The target, a bacterial glutathione S-transferase family protein, had the sequence: MRLYNSLGPNPRVVRMLMVEKGVSIPTVEWDVLTGENRGEAYTSKNPTGQTPALELDDGTVIGESVTICEFIDEMYPDVPFVGTDIVERAISRQWLRRVELKIVLYMFDAFRFCEGLHHYEDRVFVIPGAAESLKAAAREGLLWLDGLIEGRPFIAGEEIRLVDLVLFCCLDYLKDAGQPIPEDAGNIQAWFSRMNARPSAAASMHPDRAVLGGLCT

The starting binder, a nanobody, had the sequence: EVQLVESGGRLVRTGGSLRLSCAASGFTFSDFIMGWFRQAPGKEREVVAAISQRSGRTWHADFVKGRFTISRDNAKNTVYLQMNSLKPEDTAVYYCAAIWLDDDLGISVYWGQGTQVTVSS

Folding the sequences together gives this model.
Amino acid sequence: MRLYNSLGPNPRVVRMLMVEKGVSIPTVEWDVLTGENRGEAYTSKNPTGQTPALELDDGTVIGESVTICEFIDEMYPDVPFVGTDIVERAISRQWLRRVELKIVLYMFDAFRFCEGLHHYEDRVFVIPGAAESLKAAAREGLLWLDGLIEGRPFIAGEEIRLVDLVLFCCLDYLKDAGQPIPEDAGNIQAWFSRMNARPSAAASMHPDRAVLGGLCT
Amino acid sequence: EVQLVESGGRLVRTGGSLRLSCAASGFTFSDFIMGWFRQAPGKEREVVAAISQRSGRTWHADFVKGRFTISRDNAKNTVYLQMNSLKPEDTAVYYCAAIWLDDDLGISVYWGQGTQVTVSS
Repeated sequence: MRLYNSLGPNPRVVRMLMVEKGVSIPTVEWDVLTGENRGEAYTSKNPTGQTPALELDDGTVIGESVTICEFIDEMYPDVPFVGTDIVERAISRQWLRRVELKIVLYMFDAFRFCEGLHHYEDRVFVIPGAAESLKAAAREGLLWLDGLIEGRPFIAGEEIRLVDLVLFCCLDYLKDAGQPIPEDAGNIQAWFSRMNARPSAAASMHPDRAVLGGLCT
Repeated sequence: EVQLVESGGRLVRTGGSLRLSCAASGFTFSDFIMGWFRQAPGKEREVVAAISQRSGRTWHADFVKGRFTISRDNAKNTVYLQMNSLKPEDTAVYYCAAIWLDDDLGISVYWGQGTQVTVSS
């Protein structure tokens, strides 16, 4: 099987998980200039045309970073990132859903409607007037989470879980793109520093990371 | 055939000027953000300037602000970097890049081969 890969925050979640679990899956990047990501051959298998996507040996394609990560976690269970029993998995998934709906979704839309607006305005439905409200909603979600993780090393509790990878990759991408981590979120700041010190944080960086500096107008 | 070909890199003296060009072929040029990057020996590649696909918005790194100007000519499928007041620290290989930003913040980059700029004291 092979992973369709790129620089964004979502493909990085999968790469970071692979490093944490000691899993090696071959990666490929599509040819953007010929429009491979937008052609029928790819979109018939993955309607979004996006990365990440995991192609199995039988040609089945699994999209969505979280879904791919859960698939990998079940396939290679020795270092669990979702959980080892039904209750642990439910608790882990509960925190992942809370973080995605209360924080990550708002941060991604705010980027598309503000700092990335000129890149998105002819490709997706954009609501530029919503961007500052979405940044405010994401900040409220981060402050809410900040209070809840006091005394915990990771978002879902004592063990690192998929939600930690998702939020870390989101924050690391957007902190230099108009959405800094709130200075008064001391527990999030400390957690971010611990996540950034993990070997997987450096090992999951894309070689083209320097491009991010040119996108924030 | 898809290509990005940089040209114009050469030896110039401190305080001099140079214009880099990057000719694109084999793809829809106006769909892509275009950028200039540089890499000095033993250093990581860094962004110099970028220009949006259609709106004409530009970004320039602080270390080149006021000295370098990115531009593009969609009729010629070409992006330019006008480099003025050159300093020895501007010595590097300069790369053109075509940048695709997907709907969910994914970034894909196609790199040119690079052109050497050397600034002598």

Residues are numbered sequentially along each chain, without an antibody numbering scheme. The site combined helices and loops of the target, and the nanobody engaged it mainly through CDR3. Binder Leu105 lay among target Pro9, Phe108, Phe111 and Tyr173, while binder Ile107 paired its backbone with that of target Leu7. Around this centre, aromatic binder residues covered target Val32 and Leu33, framework residues met the helix bearing target Val211, and CDR2 faced target His118 and Asp122. All structures were computed, and each effect reflects a computed assessment of the interface, with nothing measured.

The first variant, L101F in CDR3, was predicted to stabilize the complex. The leucine had rested against target His119 and Tyr120, with a backbone hydrogen bond to Arg123. Phenylalanine kept these contacts and also reached target Leu215, suggesting that the larger ring filled this partly aromatic space better. The substitution was carried forward, and each later variant was built on, and compared with, the best design so far.

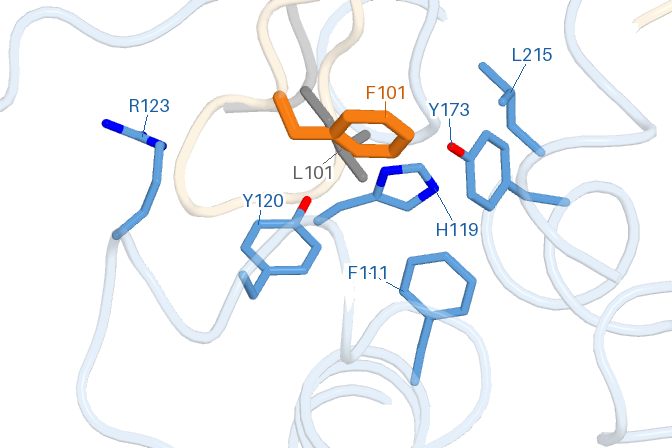
L101F beside target Phe111, His119, Tyr120 and Leu215, with the old side chain in gray, the new one in orange and target residues in blue. In every panel, a dashed line is a polar contact in that particular model; a bond that most other predictions lack is treated as absent in the text.

I33S, in CDR1, left the prediction essentially unchanged and was not kept. Isoleucine had leaned on target His119, whereas serine hydrogen-bonded to it, so in this background one kind of contact apparently made up for the other.

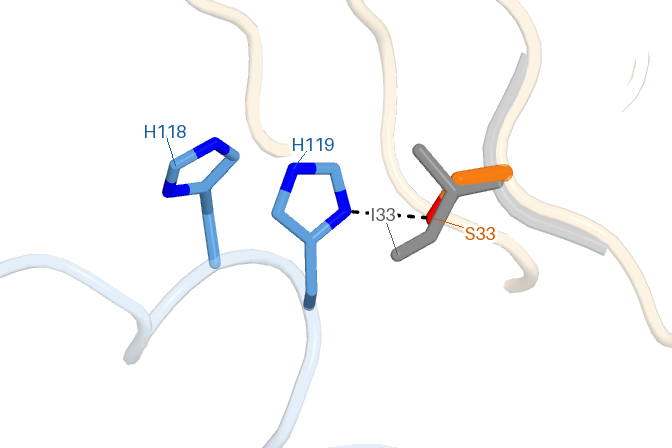
I33S with target His118 and His119.

Q53D/F101V came out behind in the prediction. In CDR2, Asp53 formed a salt bridge with target Arg123 but put a negative charge beside target Asp122, which the neutral glutamine had contacted. In CDR3, Val101 lost target Leu215 and the backbone bond to Arg123. Either charge repulsion or the smaller side chain could have been responsible.

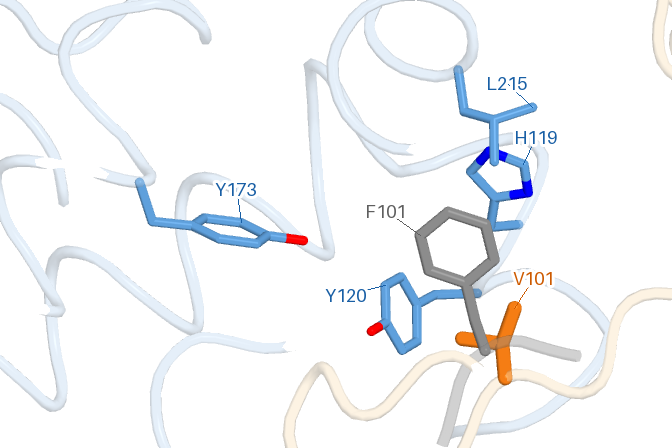
F101V among target His119, Tyr120, Tyr173 and Leu215.

For W59T/G106F, the predicted effect was negative. Trp59 in CDR2 had spanned target His118 and Gly214, and threonine gained a hydrogen bond to the former while losing the latter. In CDR3, Phe106 only grazed the target near Ser6 and Leu7, much as glycine had, and neighbouring Leu105 lost its backbone bond to target Tyr173. The ring may have disturbed the loop, although its effect was not separated from that of W59T.

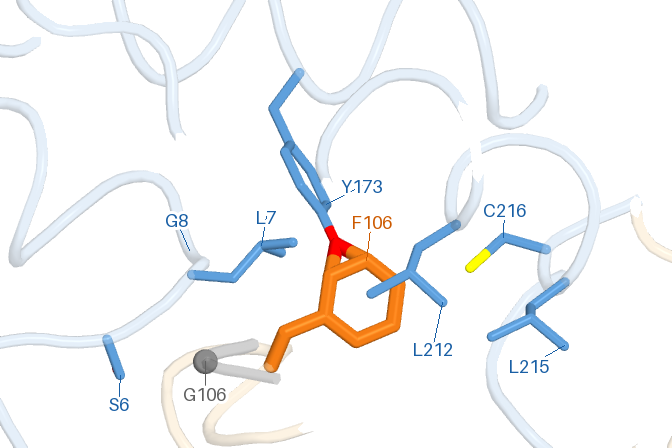
G106F near target Ser6, Leu7, Gly8 and Tyr173.

I33L came out level with the best design so far and was not adopted. Leucine preserved the contact with target His119 and extended to His118, without evident benefit.

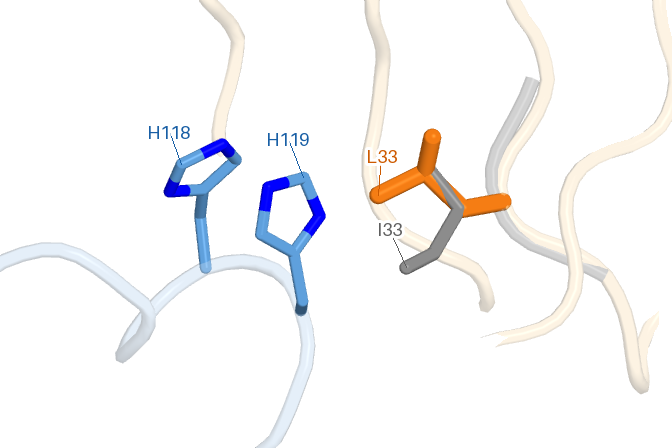
I33L with target His118 and His119.

The CDR3 pair D104K/G106S was predicted to boost binding. Asp104 had formed a salt bridge with target Arg112 but sat close to the like charge of Glu64. Lysine instead paired with Glu64 and lay along target Gln50 and Phe108. Ser106 hydrogen-bonded to target Thr51, where glycine had made only glancing contacts. Turning a repulsion into an attraction was a plausible source of the gain, as was the new hydrogen bond, and both substitutions were carried forward.

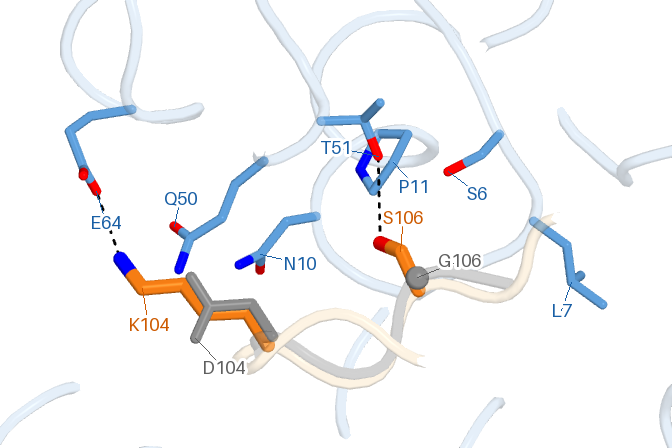
D104K/G106S with target Asn10, Gln50, Thr51 and Glu64.

S55G/K104G was predicted to destabilize the complex. Ser55 in CDR2 had hydrogen-bonded to target Asp122 through both side chain and backbone, but glycine held no lasting contact. Gly104 gave up the salt bridge to target Glu64 and merely brushed Gln50 and Phe108. Either loss could have mattered, as could the flexibility that glycine adds to a loop.

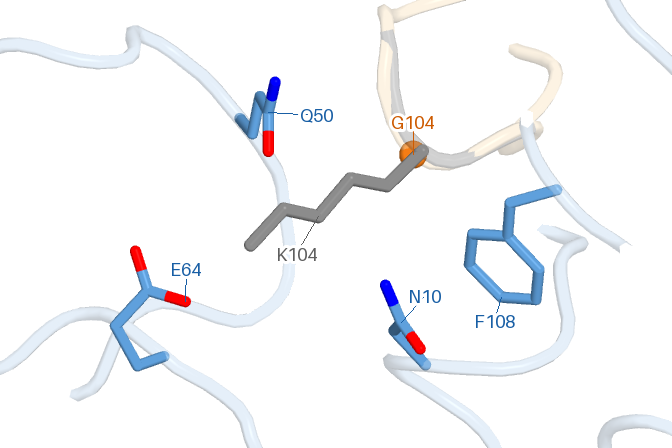
K104G with target Asn10, Gln50, Glu64 and Phe108.

D103Y/I107W came out far behind in the prediction. In CDR3, Asp103 had formed a salt bridge with target Arg123, and Ile107 had fitted against target Leu7 and Leu212. The variant could not be placed reliably on the target, so its contacts offered no explanation. The two bulky rings may simply have been too large for this closely engaged loop.

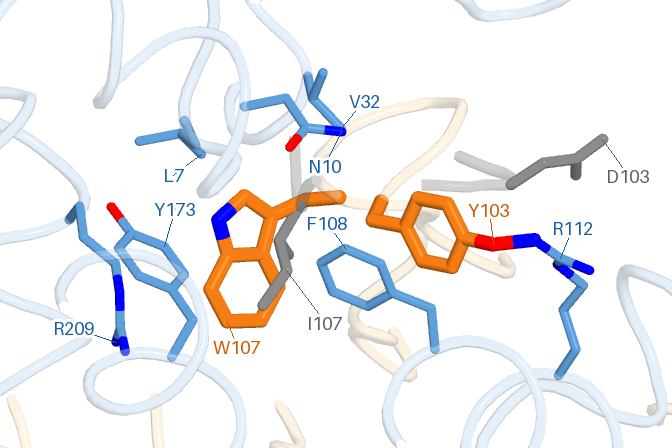
D103Y/I107W with target Leu7, Phe108, Arg112 and Tyr173.

I33L/K104T was predicted to diminish binding. Leu33 again touched target His118 as well as His119, while the short, uncharged Thr104 lost the salt bridge to target Glu64 and the close fit against Gln50 and Phe108. Since I33L alone had been neutral, albeit in an earlier background, removal of the lysine was the likelier cause.

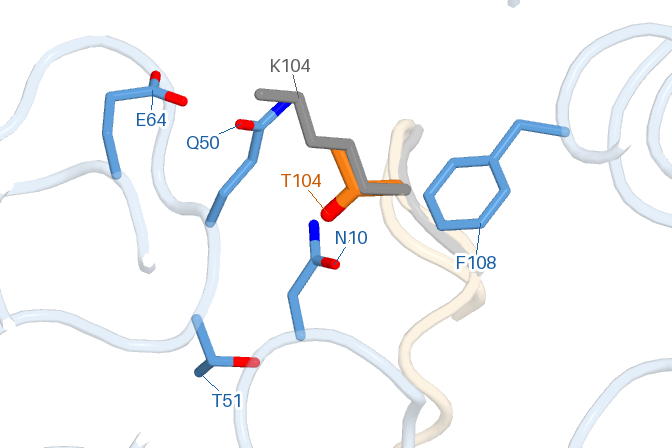
K104T with target Gln50, Thr51, Glu64 and Phe108.

The predicted effect of S108T, in CDR3, was negative. Serine had sat against target Val32, but threonine made only marginal contact with it and with Ser6 and Trp30. The added methyl group may have been hard to accommodate so near the backbone.

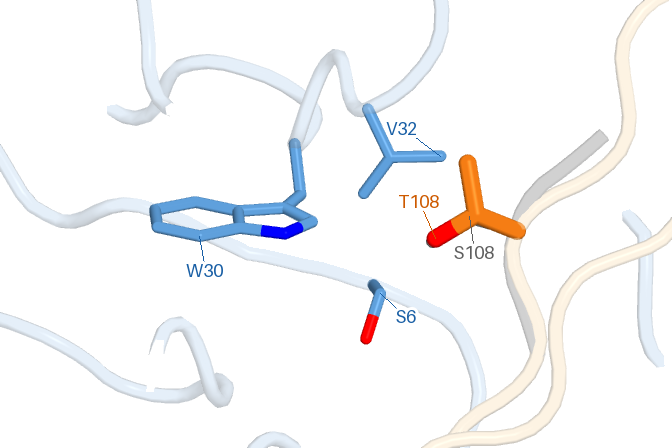
S108T beside target Ser6, Trp30 and Val32.

F27L/S106D was predicted to destabilize the complex severely. In CDR1, leucine largely lost the contact that Phe27 had made with target Leu33. Asp106 exchanged the serine's bond to target Thr51 for hydrogen bonds to Asn10 and contact with Gly8 and Pro11, while framework contacts with target Val211 and Leu212 were rearranged. The new bonds may have come at the cost of the wider fit, though the loss of the CDR1 ring could also have contributed.

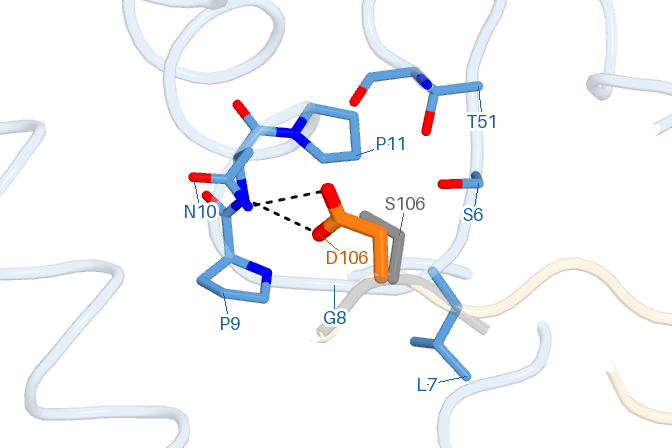
S106D with target Gly8, Asn10, Pro11 and Thr51.

F101Y/D103E came out behind the best design so far in the prediction. Tyrosine reproduced the contacts of Phe101, which by then included target Phe111. Glu103 kept the backbone bond to target Arg112 and touched Val124, but lost the salt bridge to Arg123. This suggested that the length of the acidic side chain mattered, although a cost from placing the tyrosine hydroxyl among nonpolar residues could not be excluded.

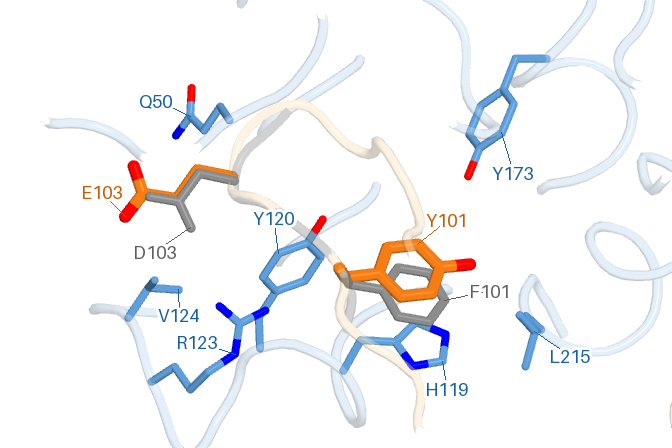
F101Y/D103E with target His119, Tyr120, Arg123 and Val124.

The reversion F101L was predicted to diminish binding sharply. Leucine still met target His119 and Tyr120 but fell short of Phe111 and Leu215. Hydrogen bonds from CDR2 to target Asp122 also disappeared, as did the salt bridge from binder Asp103 to target Arg123. As a single substitution, it isolated the value of the phenyl ring, which appeared to support nearby contacts as well as its own.

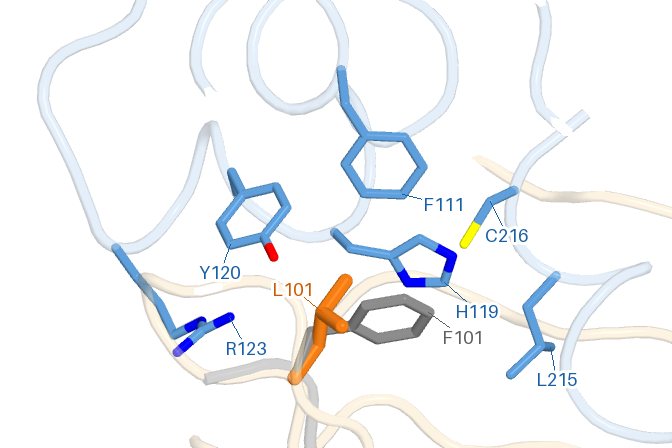
F101L among target Phe111, His119, Tyr120 and Leu215.

When I33S was tried again, now alongside Lys104 and Ser106, the predicted effect was strongly negative. As before, a hydrogen bond to target His119 replaced nonpolar contact, so the local change did not explain the different outcome. This time, however, framework Phe37 and Arg45 lost target Leu212 and Val211, respectively, and binder Gln53 lost its backbone bond to target Asp122. Tolerance of serine seemed to depend on the rest of the binder.

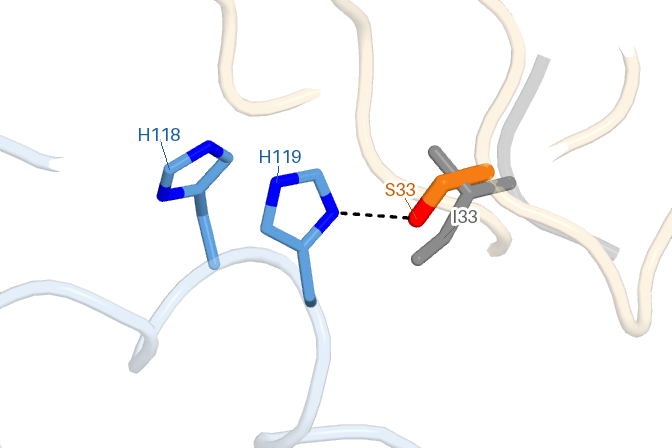
I33S next to target His118 and His119.

S52T/Y110T came out far behind in the prediction. In CDR2, Thr52 settled against target His118, which serine had scarcely reached. At the end of CDR3, Tyr110 had covered target Val32 and Leu33, and threonine kept Leu33 and hydrogen-bonded to Asp31 but lost Val32. Binder Leu105 also lost its backbone bond to target Tyr120. Reduced aromatic cover or a displaced CDR3 could have accounted for the result, but neither substitution was tested alone.

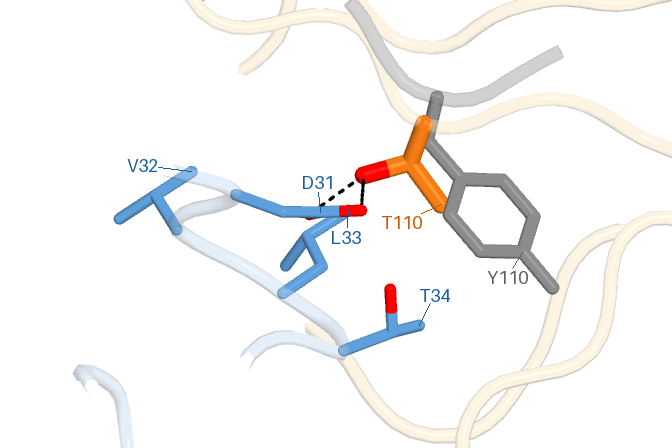
Y110T with target Asp31, Val32, Leu33 and Thr34.

V109E, in CDR3, was predicted to destabilize the complex greatly. Valine had made nonpolar contact with target Leu212. Glutamate gave this up and brought a negative charge near target Asp208, and framework Trp111 lost Leu212 too. Repulsion probably compounded the loss of hydrophobic packing.

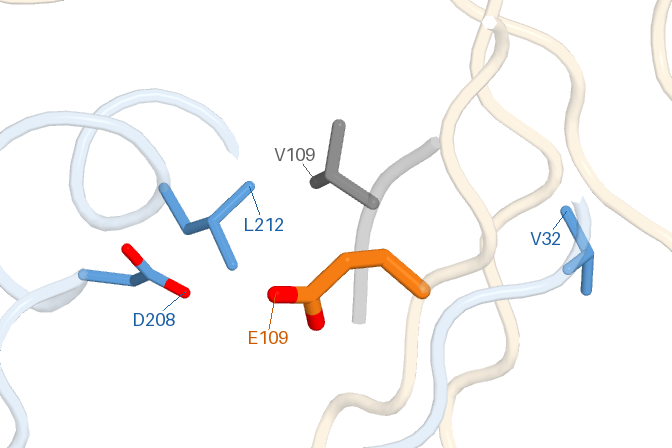
V109E with target Val32, Asp208 and Leu212.

The CDR2 pair R54I/S55R came out ahead in the prediction and was retained. Both positions kept their backbone bonds to target Asp122 while trading side-chain hydrogen bonds for packing, Ile54 against Asp122 and Arg55 against Glu121 and Asp122. Binder Ser52 also gained a hydrogen bond to Asp122. Moving the arginine along the loop may have suited this acidic patch, although Arg55 formed no salt bridge and the gain could not be assigned to either substitution.

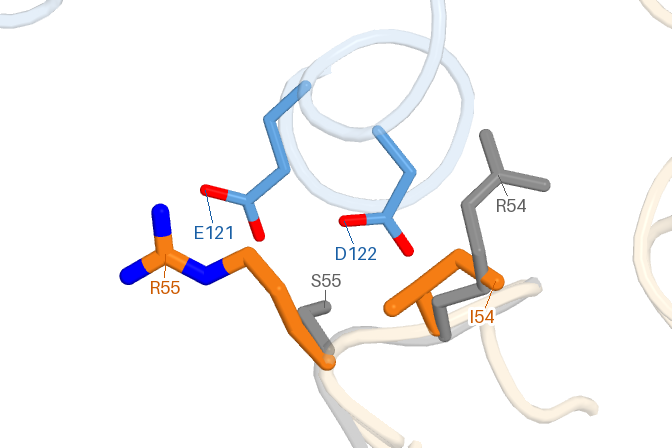
R54I/S55R beside target Glu121 and Asp122.

The best design overall carried R54I/S55R/L101F/D104K/G106S. It came out far ahead of the starting design in the prediction, with moderate confidence in its modelled interface, and had the sequence: EVQLVESGGRLVRTGGSLRLSCAASGFTFSDFIMGWFRQAPGKEREVVAAISQIRGRTWHADFVKGRFTISRDNAKNTVYLQMNSLKPEDTAVYYCAAIWFDDKLSISVYWGQGTQVTVSS

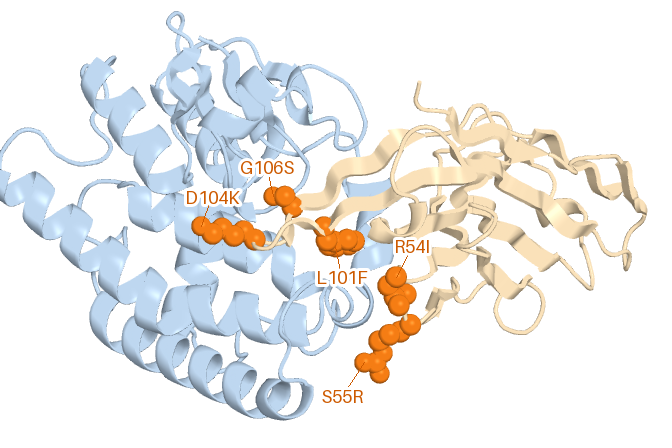
The whole final complex, with the target in pale blue, the binder in pale orange and the side chains that differ from the start as orange spheres.

Taken together, the predictions favored a binder whose CDR3 carried the interface through a hydrophobic core with matched charges around it. Phenylalanine at position 101, reaching target Phe111 and Leu215, had the clearest support, and single substitutions also favored a small serine at 108 and a nonpolar valine at 109. Leu105 and Ile107 stayed central to the modelled core, though neither was varied alone. Paired substitutions pointed, less directly, to aspartate at 103 facing target Arg123, lysine at 104 facing Glu64 and serine at 106 bonded to Thr51. They also supported aromatic residues at 27 and 110 over target Leu33, and Ile54 with Arg55 against target Glu121 and Asp122. An aliphatic side chain at 33 was the safer partner for target His119.

The predictions disfavored an acidic side chain near target Asp208, and probably near Glu64, as well as shrinking residues that covered nonpolar surface. Variants that added bulky rings at binder positions 103, 106 or 107 also fell behind, and a new hydrogen bond was no assurance of better predicted binding when existing packing was lost.